Antibody variants against a Leptospira anti-sigma factor antagonist

Target sequence, from the Leptospira anti-sigma factor antagonist: MSGKERVVISLNYEVLNGDHENLRAFLNSHLEGSPSLVVLDLQEVQVLTSIALGALVAFANRLRSQGTRLETVNVSPKLLEIIKIVSLDQTLGIR

Starting antibody Fv: VH: QVQLVQSGAEVKKPGSSVKVSCKASGYTSDFHVDSWVRQAPGQGLEYLGYIFEFLGRINYNDKFKGRVTITADKSTSTAYMELSSLRSEDTAVYYCARYDQDEDLGAFAVWGQGTMVTVSS VL: DVVMTQSPLSLPVTLGQPASISCRSSQSLVEGGGVIFLYWFQQRPGQSPRRLIYKGSNRSSGVPDRFSGSGSGTDFTLKISRVEAEDVGVYYCMQYYETPHTFGQGTKLEIK

Computed backbone of the complex, before any changes:
């Protein structure tokens, strides 16, 4: 029997533009239930700093190594533009 | 506000290499992607590759496989494109273009002035 | 690689008249949710390219409203409602849906 099947992580600028280690810890804290699916919700975010984007990519790679599925939803058209240009859409599981 | 200033024109012999620089000036964030495009005289535009140095992501157009090297120096806000084993068909104007997330313009909105590279036998 | 095909390649136009440039891609440039991964560029004689349209239909800052982009899927159009002398140049479409990013062949707009 799987534990928590689906976890939604709602991101905002307070979390994303804060301290890098706090952002990484915030993301990882959602994995305690060993979810099969993680959903990143970017509804409140139009842009990312380089540091925030790097943290999300590192988190995505961790989930992939653990066999956990990742989806990223409510991505703004502006943010989607850069994600596509540098081919991160598959990495971040863009829906 | 952001401007891209490229190095000057070059005349090269076949078989040699050329390295074109593209320096960004004006205020910008570290969140930028630098792309390279060329245009042979009287011809269309052709993509060479990009660099997103912050994440260490580089892409090359496979047409130029092994001949194009794209690098960046964050401390000087300068990107570089090197083309080796030059041929006469590499005679072109070489452009850099930038995505900068802190600009409302997005990708390819800012272009350098171009660098003419002439390869003559 | 995604092939981008423009027509016409040469477009002589009378001042004040409309102009239309077609661009066709070898595969869809539209992502789920309707986002279009297509740019239009203008290159005036002796100048660097200038972005006119991003995401298929959005005008870049400083681009006159007589320029408009439309289309979806594999078929895209750039329209100039009333051609002016300053519009002379070559117009390119470009896809950034996948690498390598590719351009159409260009459409040379001239005043006849």
């Amino acid at each position: 029997m799987s534990g928590k099947e689906r976890v939604v992580i709602s991101l905002n600028y307070e979390v994303l533009n804060g301290d890098h280690e706090n952002l990484r810890a915030f993301l990882n804290s959602h994995l305690e239930g060993s979810p099969s699916l993680v959903v990143l919700d970017l509804q409140e975010v139009q842009v990312l700093t380089s540091i925030a984007l790097g943290a999300l990519v590192a988190f995505a790679n961790r989930l992939r190594s653990q066999g956990t599925r990742l989806e990223t939803v409510n991505v703004s058209p502006k943010l989607l533009e850069i994600i596509k240009i540098v081919s991160l859409d598959q990495t971040l599981g863009i829906r | 506000q952001v401007q891209l200033v490229q190095s000057g024109a070059e005349v090269k012999k076949p078989g040699s290499s050329v390295k074109v620089s593209c320096k960004a000036s004006g205020y910008t964030s570290d969140f930028h992607v630098d792309s390279w495009v060329r245009q042979a005289p009287g011809q269309g535009l052709e993509y060479l590759g990009y660099i997103f140095e912050f994440l260490g992501r580089i892409n090359y157009n496979d047409k130029f496989k092994g001949r194009v090297t794209i690098t960046a120096d964050k401390s000087t806000s300068t990107a570089y494109m090197e083309l080796s084993s030059l041929r006469s068909e590499d005679t072109a104007v070489y452009y850099c273009a930038r995505y900068d997330q802190d600009e409302d313009l997005g990708a390819f909105a800012v272009w350098g002035q171009g660098t003419m590279v002439t390869v003559s036998s | 690689d995604v092939v981008m095909t423009q027509s016409p390649l040469s477009l002589p136009v009378t001042l004040g008249q409309p102009a239309s440039i077609s661009c066709r891609s070898s595969q869809s440039l539209v992502e789920g949710g309707g986002v279009i991964f297509l740019y239009w560029f203008q290159q005036r004689p002796g100048q660097s390219p200038r972005r006119l349209i991003y995401k298929g239909s959005n005008r870049s800052s400083g681009v006159p409203d007589r320029f408009s982009g439309s289309g979806s899927g594999t078929d895209f159009t750039l329209k100039i409602s009333r051609v002016e002398a300053e519009d002379v140049g070559v117009y390119y479409c470009m896809q950034y849906y996948e690498t390598p990013h590719t351009f159409g062949q260009g459409t040379k707009l001239e005043i006849k």

Residues are numbered sequentially along each chain. The site centred on two stretches of the target. One, from Val47 to Leu53, ran from a loop into a helix and met the heavy chain. The other, from Pro77 to Leu88, was mostly helical and met both antibody chains, presenting nonpolar Leu80, Ile82, Ile85 and Val86 among charged Lys78, Glu81 and Lys84.

All structures and outcomes here were computed, and none was checked by experiment. Each variant was compared with the parent sequence, meaning the best design up to that point.

Variant 1. Heavy-chain G106Y likely left complex formation unaffected. This CDR-H3 glycine had only grazed target Glu81, whereas tyrosine lay against both Glu81 and Lys78. Elsewhere, heavy-chain Phe31 lost its backbone hydrogen bond to target Ser50, perhaps offsetting the added packing. The mutation was not kept.

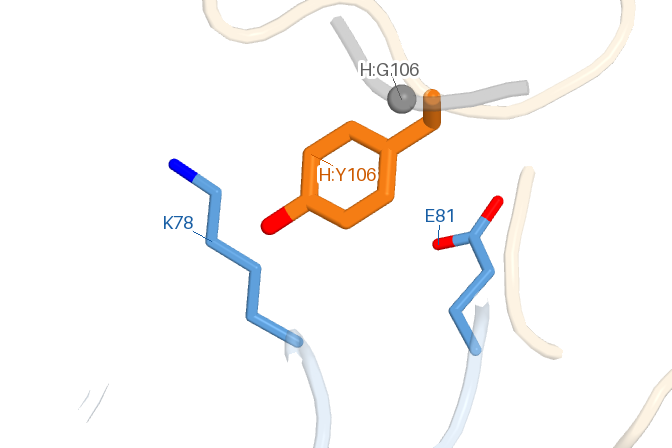
Heavy-chain G106Y, with the old side chain in gray, the new one in orange, and target Lys78 and Glu81 in blue. Throughout, dashed lines are the polar contacts of just the one model drawn; the text follows the consensus of the predictions, so the two can differ.

Variant 2. The heavy-chain F31Y variant was predicted to perform on par with the parent sequence. In CDR-H1, tyrosine preserved the packing against target Thr49, Ser50, Leu53 and Ile82, but gave up Leu48 and the backbone hydrogen bond to Ser50. Light-chain His101 gained a hydrogen bond to the backbone of target Ile85. With no net benefit, phenylalanine stayed.

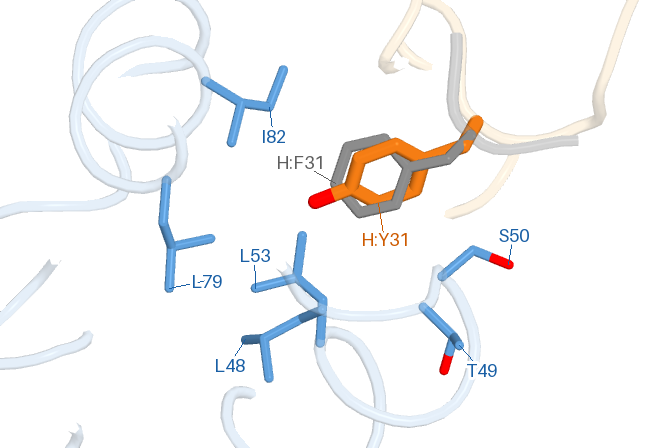
Heavy-chain F31Y among target Leu48, Thr49, Ser50, Leu53 and Ile82.

Variant 3. Light-chain Y97R, in CDR-L3, was modelled as an affinity-neutral change. Tyrosine had rested against target Lys84 and hydrogen-bonded to it through its own backbone. Arginine lost these contacts and put a positive charge near the lysine. The contacts did not explain why this went unpenalized, and the parent sequence stood.

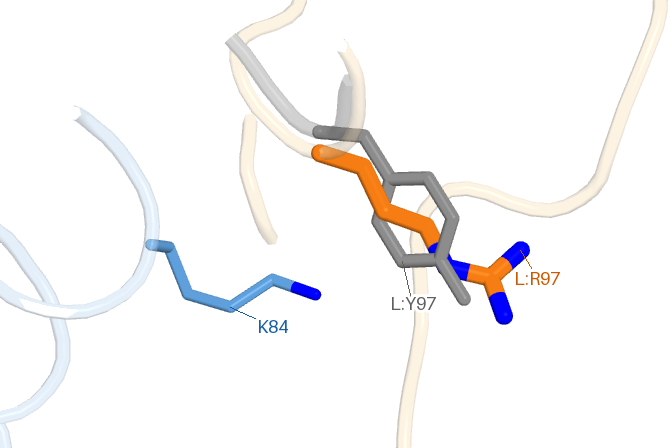
Light-chain Y97R beside target Lys84.

Variant 4. With heavy-chain R57Y, the predicted grip on the target neither tightened nor loosened. This CDR-H2 position still touched target Leu88 but no longer hydrogen-bonded to the backbone of Val86 and Ser87, suggesting that those bonds were dispensable. Heavy-chain Glu103 also came near the like-charged target Glu81. Arginine was retained.

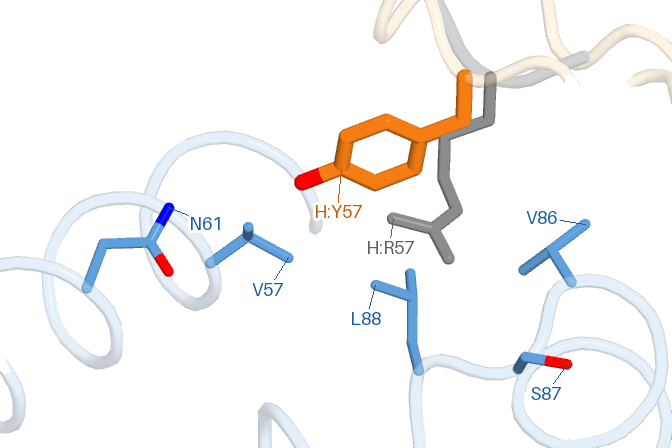
Heavy-chain R57Y near target Val86, Ser87 and Leu88.

Variant 5. Light-chain G32T moved predicted affinity up. Glycine had made no lasting contact from CDR-L1, while threonine reached target Arg95, plausibly extending the edge of the interface. Heavy-chain Val33 also gained contact with target Ile85, and light-chain Lys55 stopped packing against target Pro77. G32T entered the parent sequence.

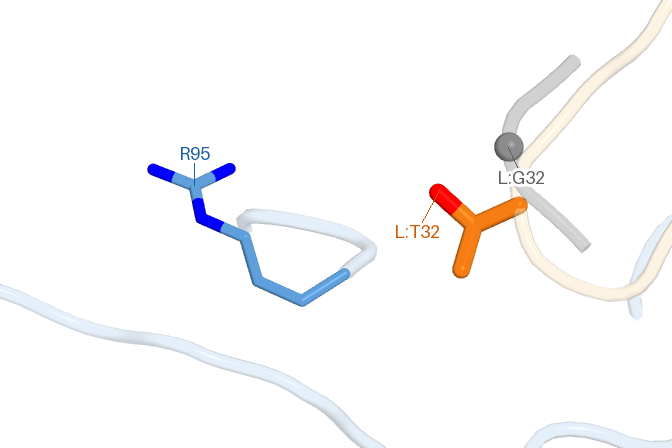
Light-chain G32T beside target Arg95.

Variant 6. Light-chain F37H likely disfavored complex formation. The CDR-L1 phenylalanine had covered target Leu80, Glu81 and Lys84. The variant could not be placed reliably on the target, so its contacts were unknown, but a polar ring may have been a poor match for leucine and the hydrocarbon stems of the charged residues. It was set aside.

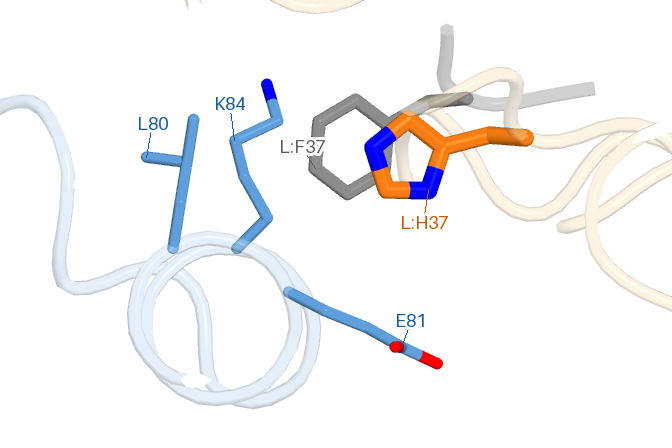
Light-chain F37H with target Leu80, Glu81 and Lys84.

Variant 7. The light-chain Y96T variant performed better than the parent sequence in the predictions. Both residues touched target Ile85 from CDR-L3. With threonine, however, light-chain His101 also settled against Ile85 and hydrogen-bonded to its backbone, while heavy-chain Val33 lost contact with it. The smaller side chain may have made room for the histidine. Y96T was carried forward.

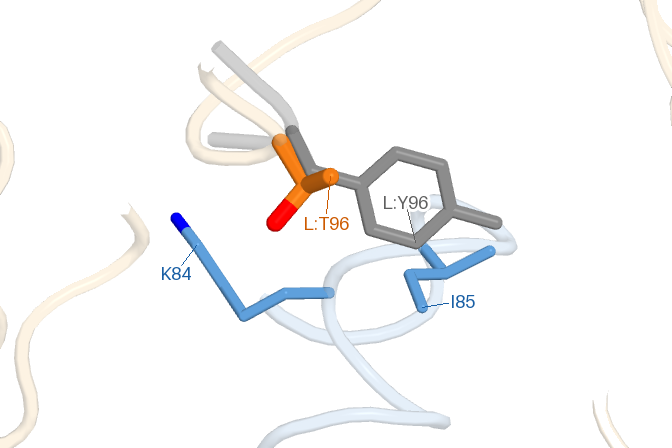
Light-chain Y96T near target Lys84 and Ile85.

Variant 8. Heavy-chain Y99F and Q101S, both in CDR-H3, were together computed to reduce affinity. Phenylalanine maintained tyrosine's packing against target Glu81 and Ile82. Glutamine had touched target Val47 and formed hydrogen bonds with the Leu48 backbone and Lys78, whereas the shorter serine merely brushed Lys78. Losing that bridge across the site was a plausible cause, though neither mutation was tested alone. Both were dropped.

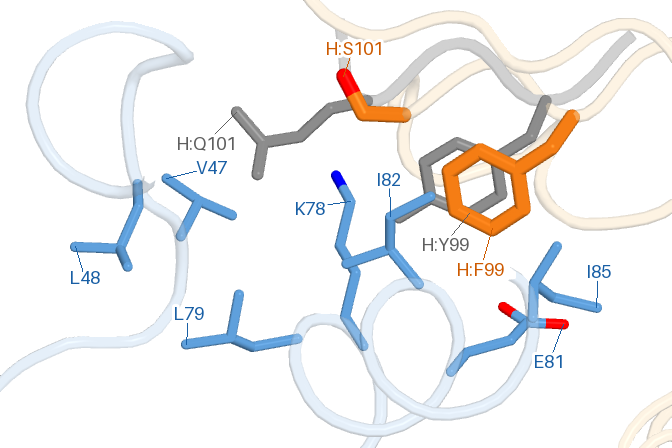
Heavy-chain Y99F and Q101S with target Val47, Leu48, Lys78, Glu81 and Ile82.

Variant 9. With light-chain Y97W, the modelled grip tightened. Tryptophan kept tyrosine's packing and backbone hydrogen bond with target Lys84, and its broader ring may have covered the lysine's stem better. Elsewhere, heavy-chain Phe31 gained contact with target Leu48, and light-chain Thr32 lost contact with target Arg95. Y97W joined the parent sequence.

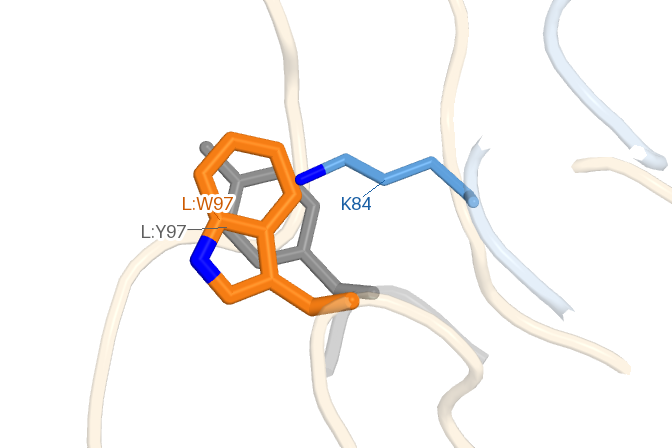
Light-chain Y97W beside target Lys84.

Variant 10. Light-chain Y39W sent predicted affinity sharply down. The CDR-L1 tyrosine had hydrogen-bonded to target Glu81, but tryptophan only pressed against it. Light-chain Lys55 also lost its hydrogen bond to the target Pro77 backbone. Glu81 gained a salt bridge with that lysine and a backbone hydrogen bond from heavy-chain Ala107, which apparently could not replace a well-placed hydroxyl. Tyrosine stayed.

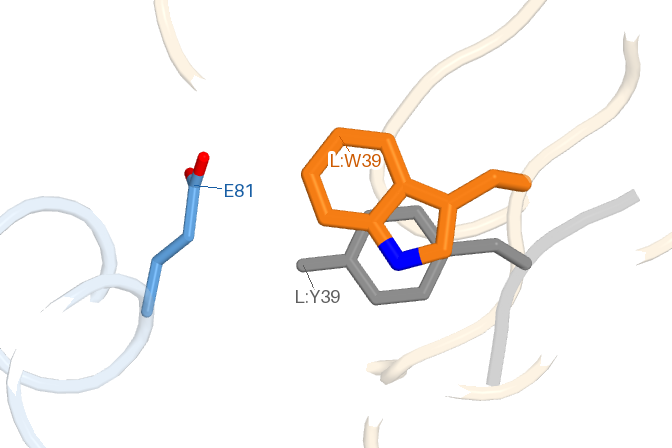
Light-chain Y39W beside target Glu81.

Variant 11. Light-chain H101L likely disfavored complex formation strongly. The CDR-L3 histidine had both touched target Ile85 and hydrogen-bonded to its backbone. Leucine, whose side chain cannot form such a bond, made no stable contact. Heavy-chain Phe31 also let go of target Leu48, and light-chain Lys55 exchanged its bond to target Pro77 for a salt bridge with Glu81. Histidine appeared to be an anchor and was retained.

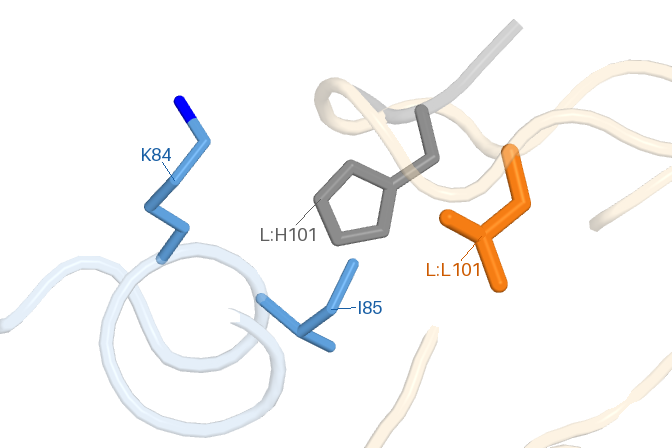
Light-chain H101L near target Lys84 and Ile85.

Variant 12. The light-chain Y54R variant was predicted to perform worse than the parent sequence. This framework tyrosine had scarcely reached target Glu81, and arginine formed a salt bridge with it. However, neighboring light-chain Lys55 lost its packing against Glu81 and its hydrogen bond to target Pro77. Adjacent positive charges may have disturbed the local fit, and the mutation was discarded.

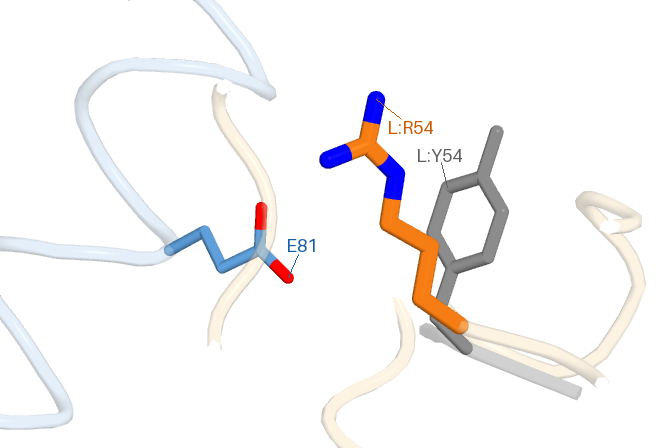
Light-chain Y54R beside target Glu81.

Variant 13. Heavy-chain D30P with light-chain K55G was modelled as a strongly affinity-reducing change. In CDR-H1, proline only skimmed target Ser50, as aspartate had, but adjacent heavy-chain Phe31 lost target Leu48. In CDR-L2, glycine removed lysine's contacts with target Pro77 and Glu81. Either that loss or proline's backbone constraint could have contributed, and neither mutation was kept.

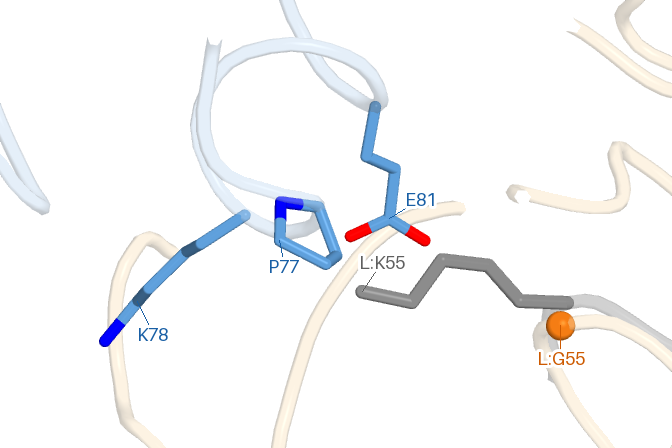
Light-chain K55G with target Pro77, Lys78 and Glu81.

Variant 14. With heavy-chain F31T and Y99W, the predicted grip loosened. Threonine traded phenylalanine's broad packing, including target Leu48, Leu53 and Ile82, for hydrogen bonds with Ser50. Tryptophan kept tyrosine's contact with target Ile82, added Ile85 and hydrogen-bonded to Glu81. Lost nonpolar cover or added bulk may have outweighed these gains, but the effects could not be separated. The parent sequence was unchanged.

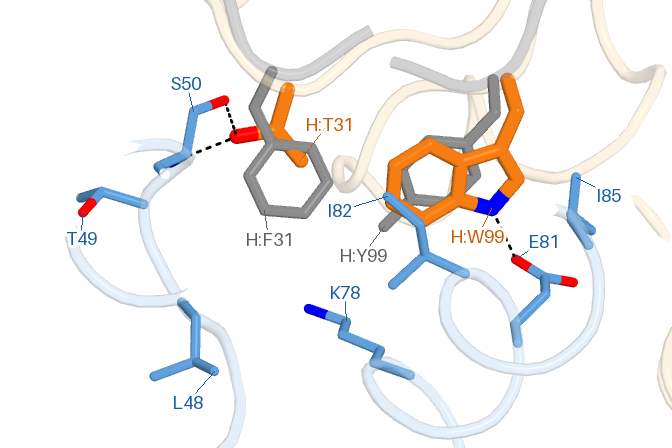
Heavy-chain F31T and Y99W with target Leu48, Ser50, Glu81, Ile82 and Ile85.

Variant 15. Heavy-chain Y50F and Y99N together brought computed affinity far down. In CDR-H2, Tyr50 had touched target Val86 and hydrogen-bonded to its backbone, while heavy-chain Tyr99 had leaned on target Ile82. No dependable arrangement of the new complex emerged, so the missing hydroxyl and the missing ring both remained possible causes. Both tyrosines stayed.

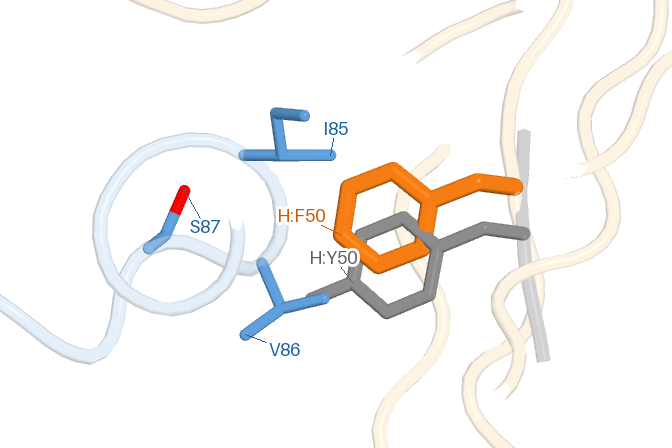
Heavy-chain Y50F near target Ile85, Val86 and Ser87.

Variant 16. Heavy-chain F31I with light-chain E31G likely favored complex formation. Isoleucine held target Thr49, Ser50 and Ile82 but released Leu48 and Leu53, and the CDR-L1 glycine gave up glutamate's contact with target Leu80. Meanwhile, heavy-chain Asp30 gained packing and a hydrogen bond with target Ser50, and heavy-chain Tyr99 met target Glu81. The benefit may have come through these neighbors, though neither mutation could be credited alone. Both were carried forward.

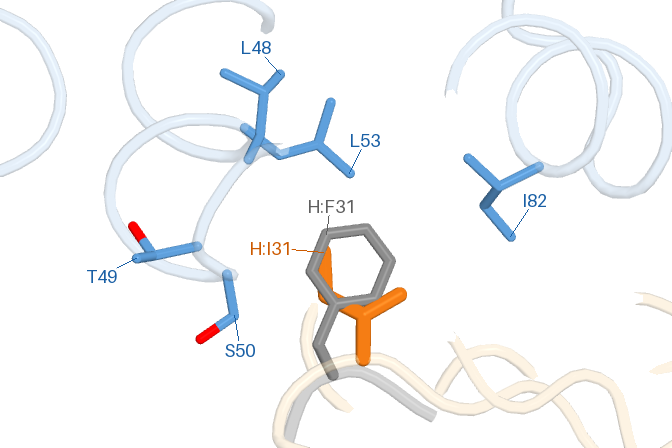
Heavy-chain F31I among target Leu48, Thr49, Ser50, Leu53 and Ile82.

Variant 17. Heavy-chain F54A with light-chain F37L was predicted to outperform the parent sequence. In CDR-H2, alanine surrendered most of the ring's contact with target Ser50 and Ile51, but heavy-chain Leu55 now lay against target Ser50 and Gly54. Light-chain Leu37 kept target Lys84 and touched Glu81 in place of Leu80. Smaller nonpolar residues may have allowed a closer fit, although their separate effects were unknown. Both were kept.

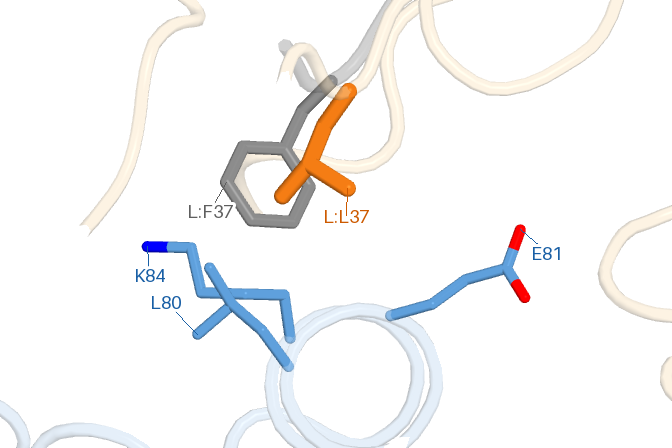
Light-chain F37L with target Leu80, Glu81 and Lys84.

The best design overall combined heavy-chain F31I and F54A with light-chain E31G, G32T, F37L, Y96T and Y97W. It ranked far above the start, with a confidently predicted interface.

Final sequence: VH: QVQLVQSGAEVKKPGSSVKVSCKASGYTSDIHVDSWVRQAPGQGLEYLGYIFEALGRINYNDKFKGRVTITADKSTSTAYMELSSLRSEDTAVYYCARYDQDEDLGAFAVWGQGTMVTVSS VL: DVVMTQSPLSLPVTLGQPASISCRSSQSLVGTGGVILLYWFQQRPGQSPRRLIYKGSNRSSGVPDRFSGSGSGTDFTLKISRVEAEDVGVYYCMQTWETPHTFGQGTKLEIK

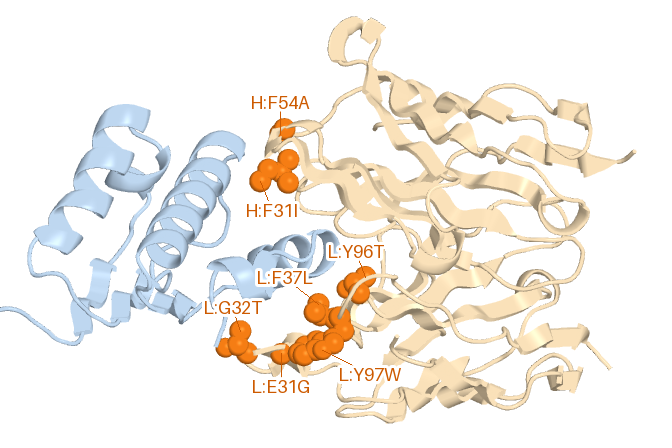
The final complex, with the target in pale blue, the antibody in pale orange, and side chains that differ from the start as orange spheres.

The predictions favored a binder that met the target's Glu81 to Val86 segment with well-placed hydrogen bonds and nonpolar cover. The clearest preferences were light-chain Tyr39 at target Glu81 and light-chain His101 at target Ile85. Around them, the light chain did best with small Thr96, broad Trp97 over target Lys84, a nonpolar residue at position 37, and Thr32 at the rim. Paired mutations gave less direct support for light-chain Lys55 and heavy-chain Tyr50, Tyr99 and Gln101, and for a hydrophobic heavy-chain residue 31 spanning target Ser50 and Ile82.

The predictions argued against replacing the hydrogen-bonding side chains at light-chain positions 39 and 101 with more hydrophobic ones, putting histidine at position 37, or placing arginine beside Lys55 in that chain. Variants that gained a salt bridge to target Glu81 at the expense of existing contacts all fared worse, so preserving the fit around that residue appeared to matter more than matching its charge.